Scientist: A phenylalanine flanked by methionines marks this site on an SCP-2 family sterol carrier protein from Amphritea. The binder is a nanobody, numbered sequentially rather than by an antibody scheme.

Target: MTDIQSLFAQMVGRFDSAAAAGLEAVFQYRLDEGDAYYAAISNGECTLGEGEHDEPSVTLLMDTETFKEVLDGETNGMQAFMAGRIRAEGDIMLATRLETLFPVS

Starting nanobody: QVKLEESGGGLVQAGRSLRLSCAASEHLSRFLMMGWFRQAPGKERESVAVIIISNGRTSYADSVKGRFTISRDNAKKTLYLQMNSLKPEDTAVYYCAAIRFTYRQKVSWGQGTQVTVSS

In silico complex, binder last:
């Protein structure tokens, strides 16, 4: 059984602080089973939080399988977004930075 | 209602080049992102190249990196795909796609243009 928090910890562990230079943003995730996590970026650092952030910059909605596929590099996040597997609300342009902030490797 | 019309497909020998065009019915600044997708017989539609209109940042499928280049001409309302060093596995119907810069996500698709690469 895959622990959802461990998937988010893997994502945050990939954080590229150089790609985040000058960025202040909160990326809220909501998965299909009610799991919610956020990545808060400030001063070149990324902090993982559980639950709902009070003021997210963008909220990303997807099922757990889609999250895992993007995290593993099995599908491109922009492709998943255009296919409707990922929905985004808020500052949607920020979502386009996720692949550089949390690279697959 | 946005309209996207692809052109430039055809039959070409492996190793040669083609440039696809996608004419949009409105100014490209109305889009968050545009891209090219392709679908080969018996396969799922797959992303080939995507561009973020506001800043020009691009992303490519691994299978086309270094060979294909996505670009646009805002004055002509046209998206391009330059396809170099074509291979038989590039044979597919190629689709232009766009998402408007709006709160609600909606993808618009063109009708597709056939690209056939012979060995």
């Amino acid at each position: 059984m895959t622990d959802i928090q461990s998937l988010f910890a893997q994502m945050v562990g990939r954080f590229d602080s150089a790609a985040a230079a000058g960025l202040e943003a909160v990326f809220q995730y909501r998965l299909d089973e009610g799991d919610a996590y956020y990545a808060a970026i400030s001063n070149g650092e990324c902090t993982l939080g559980e639950g709902e952030h009070d003021e997210p910059s963008v909220t990303l909605l997807m099922d757990t399988e889609t999250f895992k596929e993007v995290l593993d590099g099995e599908t491109n996040g922009m492709q998943a977004f255009m296919a409707g597997r990922i929905r985004a609300e808020g500052d949607i342009m920020l979502a386009t930075r996720l692949e550089t902030l949390f690279p697959v490797s | 209602q946005v309209k996207l019309e692809e052109s430039g497909g055809g039959l070409v020998q492996a190793g040669r080049s083609l440039r696809l065009s996608c004419a949009a019915s409105e100014h490209l600044s109305r889009f968050l992102m545009m891209g090219w997708f392709r679908q080969a017989p018996g396969k799922e539609r797959e992303s080939v190249a995507v561009i973020i209109i506001s800043n020009g940042r691009t992303s490519y499928a691994d299978s086309v990196k270094g060979r294909f280049t996505i670009s646009r001409d805002n004055a002509k309302k046209t998206l391009y795909l330059q396809m170099n060093s074509l291979k038989p596995e590039d044979t597919a119907v190629y689709y232009c796609a766009a998402i408007r810069f709006t709160y609600r996500q909606k993808v618009s698709w063109g009708q597709g243009t056939q690209v056939t690469v012979s060995s």

Colleague: Every structure and binding outcome here is computed; nothing is measured. That phenylalanine is the target's F81, on a helix with M78 and M82. The nanobody's M33 and I99 lie against this greasy patch, while its L32 and F101 reach target M93.

Scientist: Should I52Y/I99M count as a gain-of-binding variant?

Colleague: Yes, it gains predicted binding and becomes the baseline. In CDR2, Y52 keeps isoleucine's contacts with target M78 and T96 and adds F81. In CDR3, M99 still covers target F81 and M82. Framework Y60 also gains a backbone hydrogen bond to target Q79. The larger ring plausibly fills the patch better, though either replacement could be responsible.

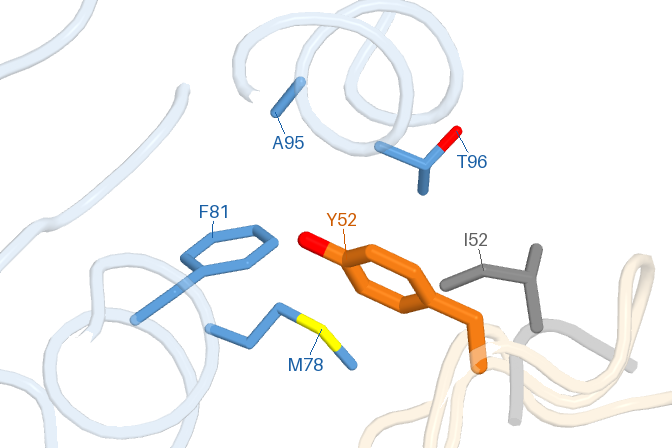
I52Y beside target M78, F81 and T96, with the old side chain gray, the new one orange and target residues blue. Throughout, dashed lines are the polar contacts of just the one model drawn; the description keeps to bonds found in a majority of the models.

Scientist: Is binding better after L32I/Y52M, or not?

Colleague: Not better; it's predicted to be about unchanged. I32, in CDR1, keeps target I92 and M93 but loses F81 and T96, and M52 also lets go of F81. A new hydrogen bond from framework S47 to target Q79 may compensate. The baseline stays.

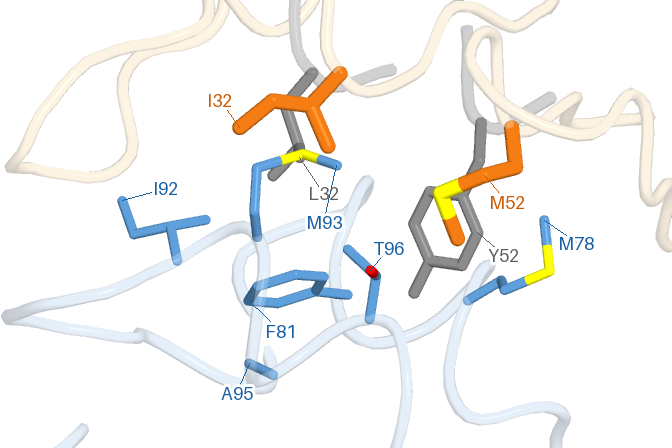
L32I and Y52M near target M78, F81, I92 and M93.

Scientist: Does M33L/R57Y make this a weaker binder?

Colleague: Yes, far weaker in the prediction. In the baseline, CDR1's M33 lies across target M78, F81 and M82, and CDR2's R57 forms a salt bridge with target E99. The variant has no reliable placement. Branched leucine may fit worse than flexible methionine, but tyrosine could share the blame.

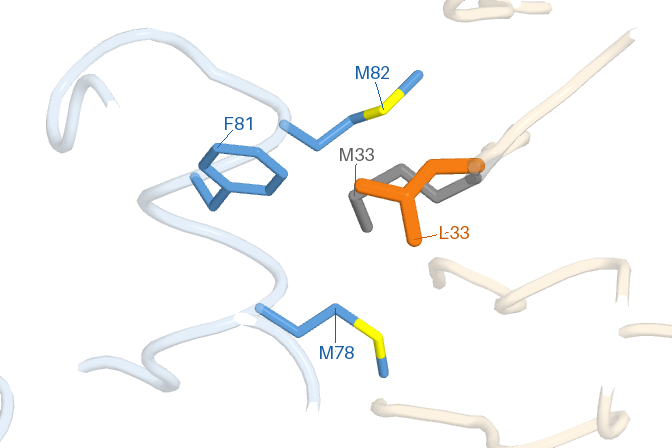
M33L with target M78, F81 and M82.

Scientist: Can I order R57V/F101W without worrying about losing binding?

Colleague: No, binding is expected to drop. V57 still touches target M78 but is too short and nonpolar to pair with E99. W101, in CDR3, meets target M93 as phenylalanine does, while nearby Y103 loses its packing and backbone hydrogen bond with target G90. The bulkier ring may shift the loop.

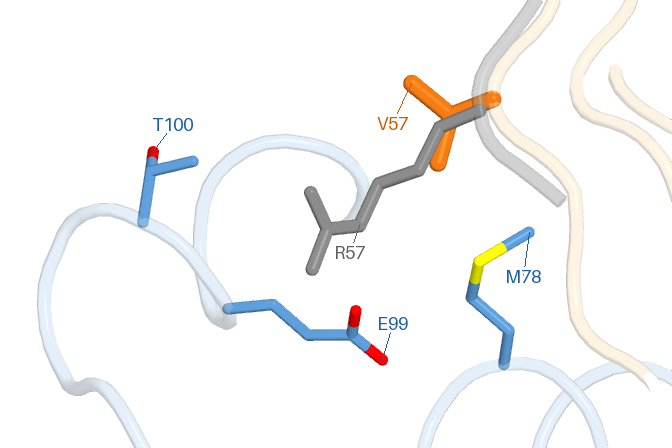
R57V near target M78, E99 and T100.

Scientist: Tell me whether T58W/M99W raises, lowers or preserves binding.

Colleague: It lowers predicted binding sharply, leaving no dependable pose. CDR2's T58 only grazes target M78, whereas M99 sits directly against target F81 and M82. I suspect tryptophan is too large there, though the replacements aren't separated.

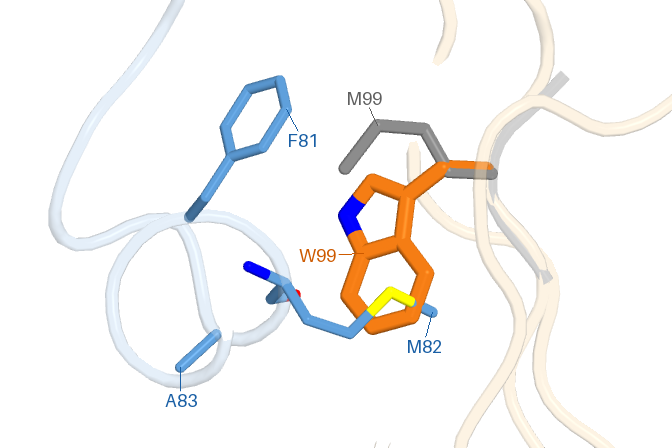
M99W, laid onto the baseline pose, with target F81, M82 and A83.

Scientist: Would you call L32Y/R104D a gain-of-binding variant?

Colleague: No, the modelled loss is large, and the complex is uncertain. L32 nestles among target F81, I92, M93 and T96, where tyrosine may be crowded. CDR3's R104 forms a salt bridge with target E89, so aspartate would put like charges together.

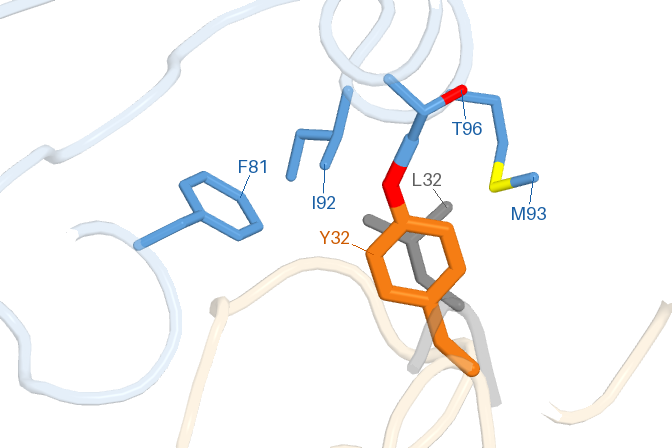
L32Y among target F81, I92, M93 and T96.

Scientist: Is binding any better after R57Q/R104Q?

Colleague: No, it's computed to be about the same, so the baseline stands. Q57 keeps target M78 and trades the E99 salt bridge for a hydrogen bond. Q104 makes no lasting contact, and Y103 loses target G90. Neither salt bridge appears essential, and losing G90 needn't be costly by itself.

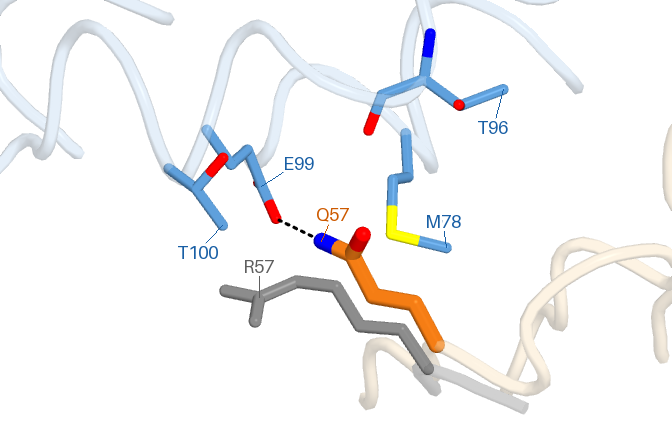
R57Q near target M78, T96 and E99.

Scientist: I wonder whether Y103H/Q105W weakens the binder.

Colleague: It does, greatly, by prediction, and no convincing pose emerges. Both positions are in CDR3. Y103 rests on target E89 and G90, while Q105 hydrogen-bonds to the backbone of target F81, I86 and A88. Tryptophan can't reproduce an amide's donor and acceptor pattern, and histidine offers less packing surface; either may matter.

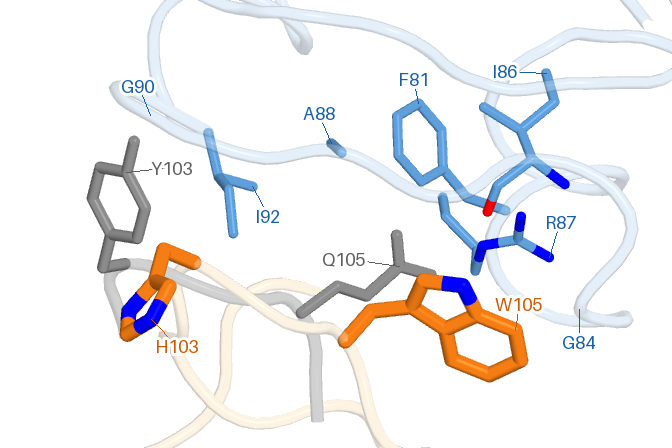
Y103H and Q105W near target F81, I86, A88 and G90.

Scientist: Could I order A97L/R100D without risking binding?

Colleague: No, predicted binding falls steeply, with no trustworthy pose. These CDR3 residues hardly reach the target: A97 brushes M82, and R100 brushes I92. Such slight contacts don't explain the loss; the loop's own shape may be disturbed.

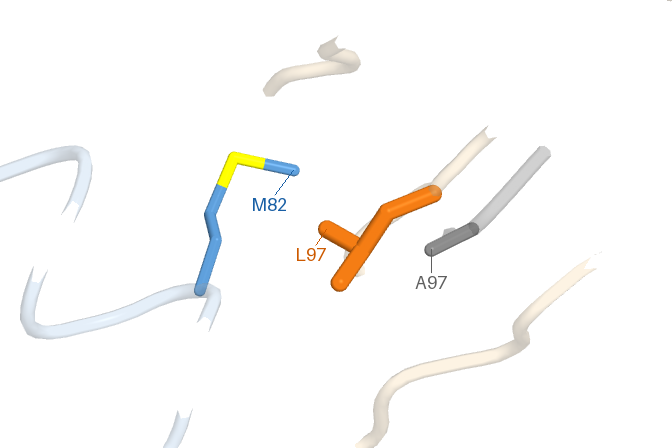
A97L beside target M82.

Scientist: Does M33L/A97Y raise, lower or preserve binding?

Colleague: It lowers it heavily in the model, which can't place the nanobody reliably. Again the methionine over target M78, F81 and M82 is gone, and a large side chain replaces the alanine near M82. Poor fit at either spot could account for it.

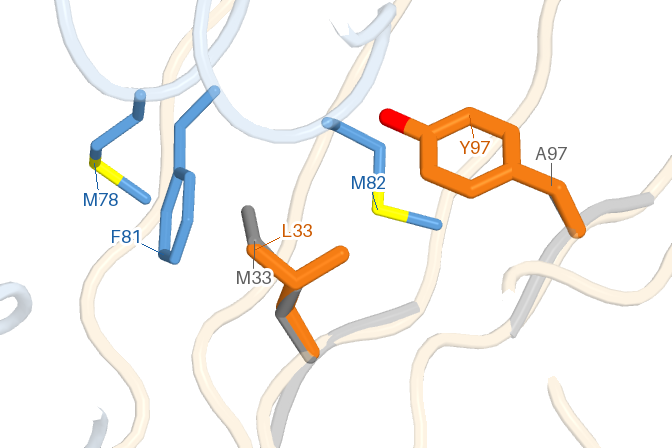
M33L and A97Y, laid onto the baseline pose, with target M78, F81 and M82.

Scientist: Should A97L/R100P be considered a gain in binding?

Colleague: No, it's a large predicted loss, without a settled pose. Leucine at 97 is common to both variants that replace R100, suggesting little room near target M82. Still, proline constrains the backbone, and losing arginine could matter too.

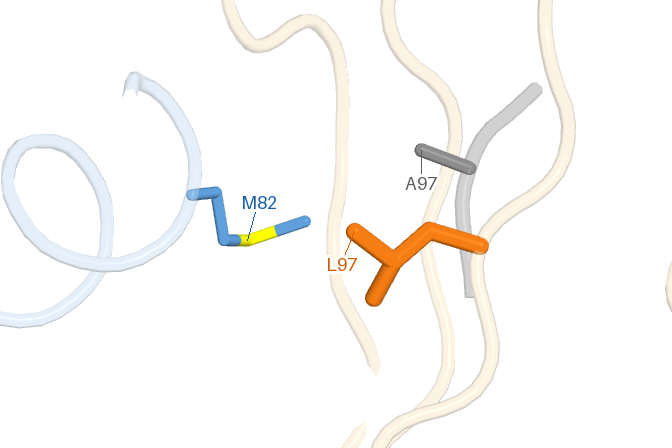
A97L next to target M82.

Scientist: After T102N/V107L, is binding better or not?

Colleague: Not better; essentially level in the prediction, so neither is kept. In CDR3, N102 stays at the margin near target I92, and the longer L107 turns a glancing touch on target M82 into real packing. Meanwhile S59 and Y60 lose their hydrogen bonds to target Q79, perhaps cancelling that gain.

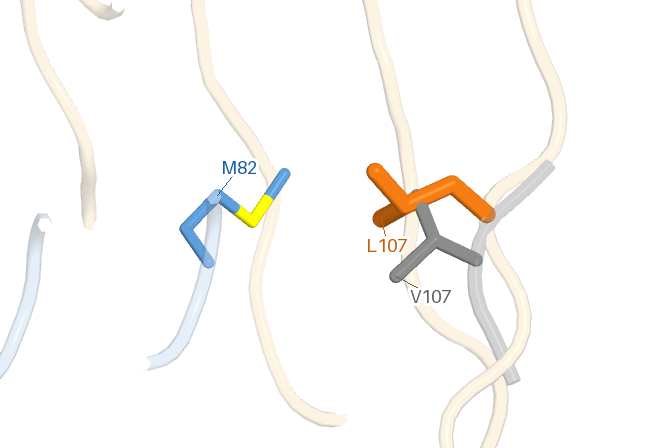
V107L with target M82.

Scientist: Might M33I/M99S leave us with a weaker binder?

Colleague: Yes, much weaker as modelled, with no credible docking. Both methionines cover target F81 and M82. Isoleucine branches close to the backbone, and serine is small and polar, so together they probably leave that greasy surface poorly covered.

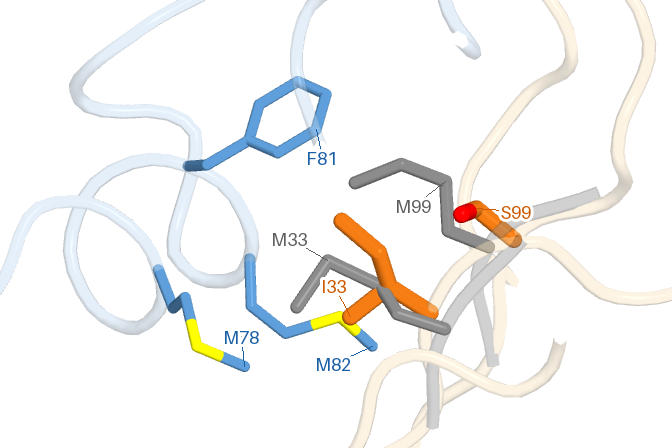
M33I and M99S, laid onto the baseline pose, with target M78, F81 and M82.

Scientist: Is L32V/F101G safe to order, as far as binding goes?

Colleague: Yes, predicted binding improves greatly, and this becomes the baseline. V32 keeps target I92 and M93 but gives up F81 and T96. G101 loses the ring's contact with target M93 and just skims I92, and Q105 loses its hydrogen bond to target F81. These losses don't explain the gain. Smaller residues might let the loops settle more comfortably.

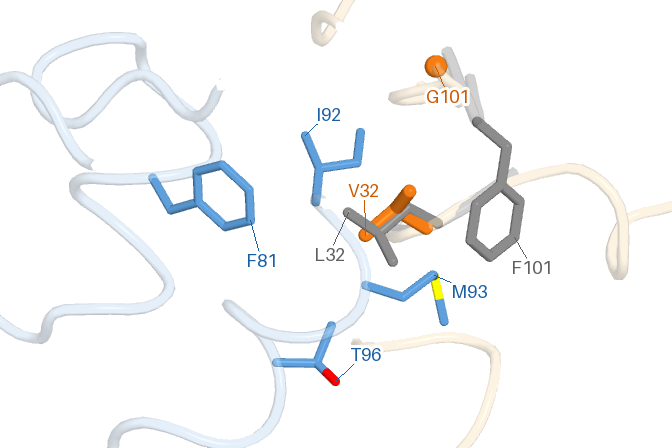
L32V and F101G near target F81, I92, M93 and T96.

Scientist: Is binding raised, lowered or preserved by G35N/Y103R?

Colleague: Lowered drastically, the prediction says, and the pose is unresolved. G35, ending CDR1, scarcely meets target M82 and may have no space for a side chain. Arginine at 103 could in principle pair with target E89, but it removes the ring lying on E89 and G90.

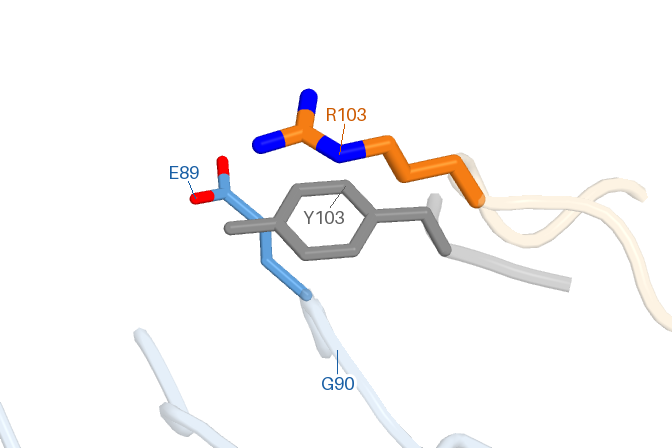
Y103R near target E89 and G90.

Scientist: Does R57M/G101R qualify as a gain-of-binding variant?

Colleague: Yes, it gains computed binding and is the new baseline. R57, by now only touching target M78, gives way to a methionine that packs against both M78 and E99. R101 restores contact with target M93, presumably through its long hydrocarbon stem, and Q105 gains a main-chain hydrogen bond with target A88. The replacements share the credit.

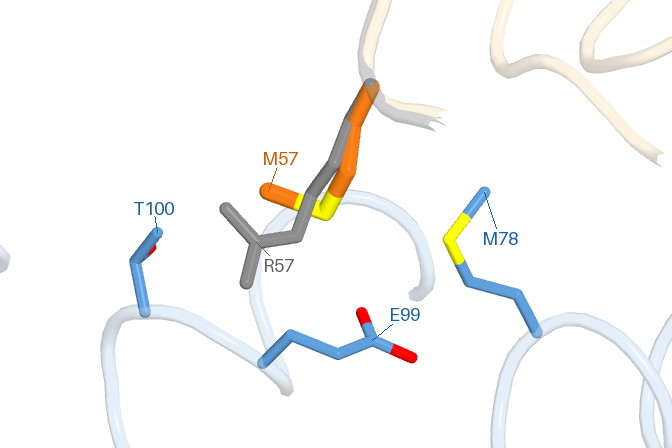
R57M with target M78, E99 and T100.

Scientist: Is binding better with S59A/R104K, or not?

Colleague: Not better. It's predicted to be far worse, with no clear binding arrangement. CDR2's S59 hydrogen-bonds to target N76 and Q79, and alanine lacks its hydroxyl. Lysine keeps the positive charge facing target E89, and glutamine was tolerated there earlier, so I suspect S59A more.

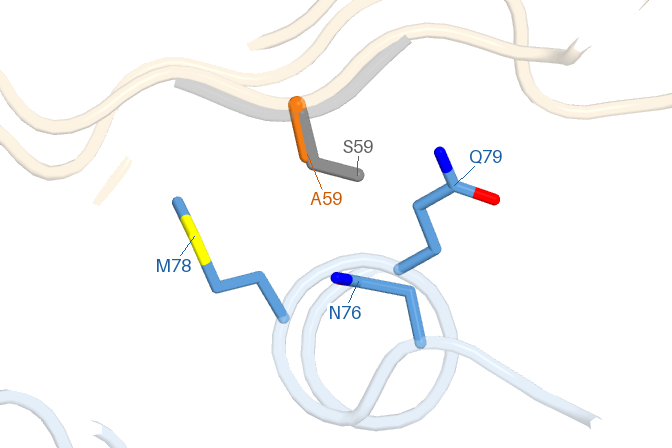
S59A, laid onto the baseline pose, with target N76, M78 and Q79.

Scientist: Can you tell me whether V50M/S54L makes it a weaker binder?

Colleague: Yes, far weaker by prediction. In CDR2, V50 touches target M78, Q79 and M82, while M50 keeps only M82. L54 packs against target M93, which serine hardly reaches, and S47 gains a hydrogen bond to target Q79. But S59's packing and Y60's hydrogen bond with Q79 disappear, suggesting the longer side chains unseat this edge.

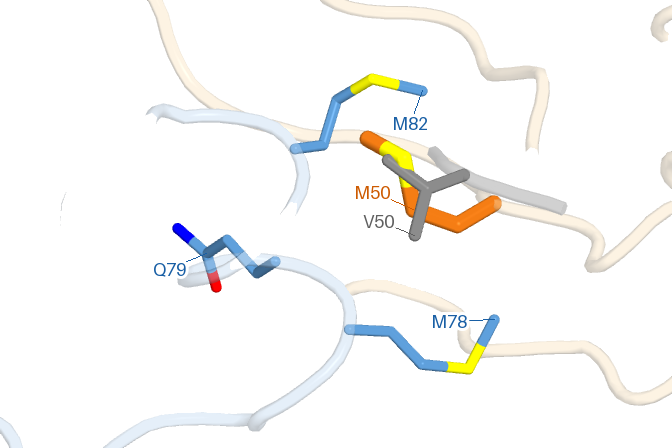
V50M with target M78, Q79 and M82.

Scientist: Which design comes out best overall?

Colleague: The one carrying L32V/I52Y/R57M/I99M/F101R. It has a confidently modelled interface and far better predicted binding than the start.

Its sequence: QVKLEESGGGLVQAGRSLRLSCAASEHLSRFVMMGWFRQAPGKERESVAVIYISNGMTSYADSVKGRFTISRDNAKKTLYLQMNSLKPEDTAVYYCAAMRRTYRQKVSWGQGTQVTVSS

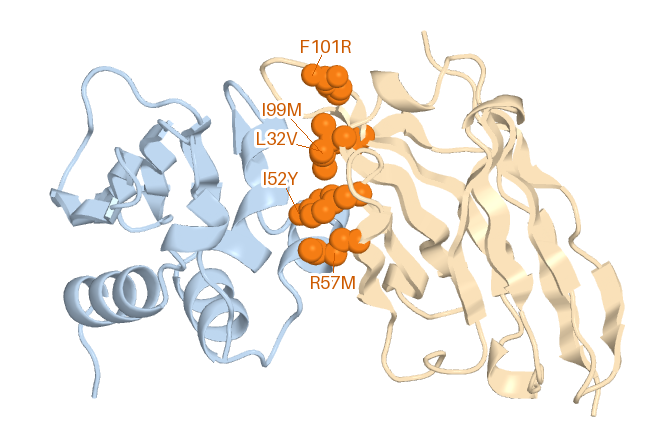
The whole final complex, with the target pale blue, the nanobody pale orange and side chains differing from the start as orange spheres.

Scientist: So what does this target want from a binder?

Colleague: The predictions favor close hydrophobic cover of target M78, F81 and M82, supplied by the binder's flexible M33 and M99, compact V50 and aromatic Y52, with M57 alongside. Toward target I92 and M93, they favor small V32 paired with long, flexible R101.

At the edges, they favor keeping the binder's S59 hydroxyl for target N76 and Q79, the Y103 ring over target E89 and G90, and the Q105 amide for the target backbone at I86 and A88. Salt bridges look optional.

They disfavor variants that add bulk at binder positions 35, 50, 97 or 99, replace M33, or put an acid opposite target E89. Because every replacement comes paired with another, these single-position preferences remain inferences.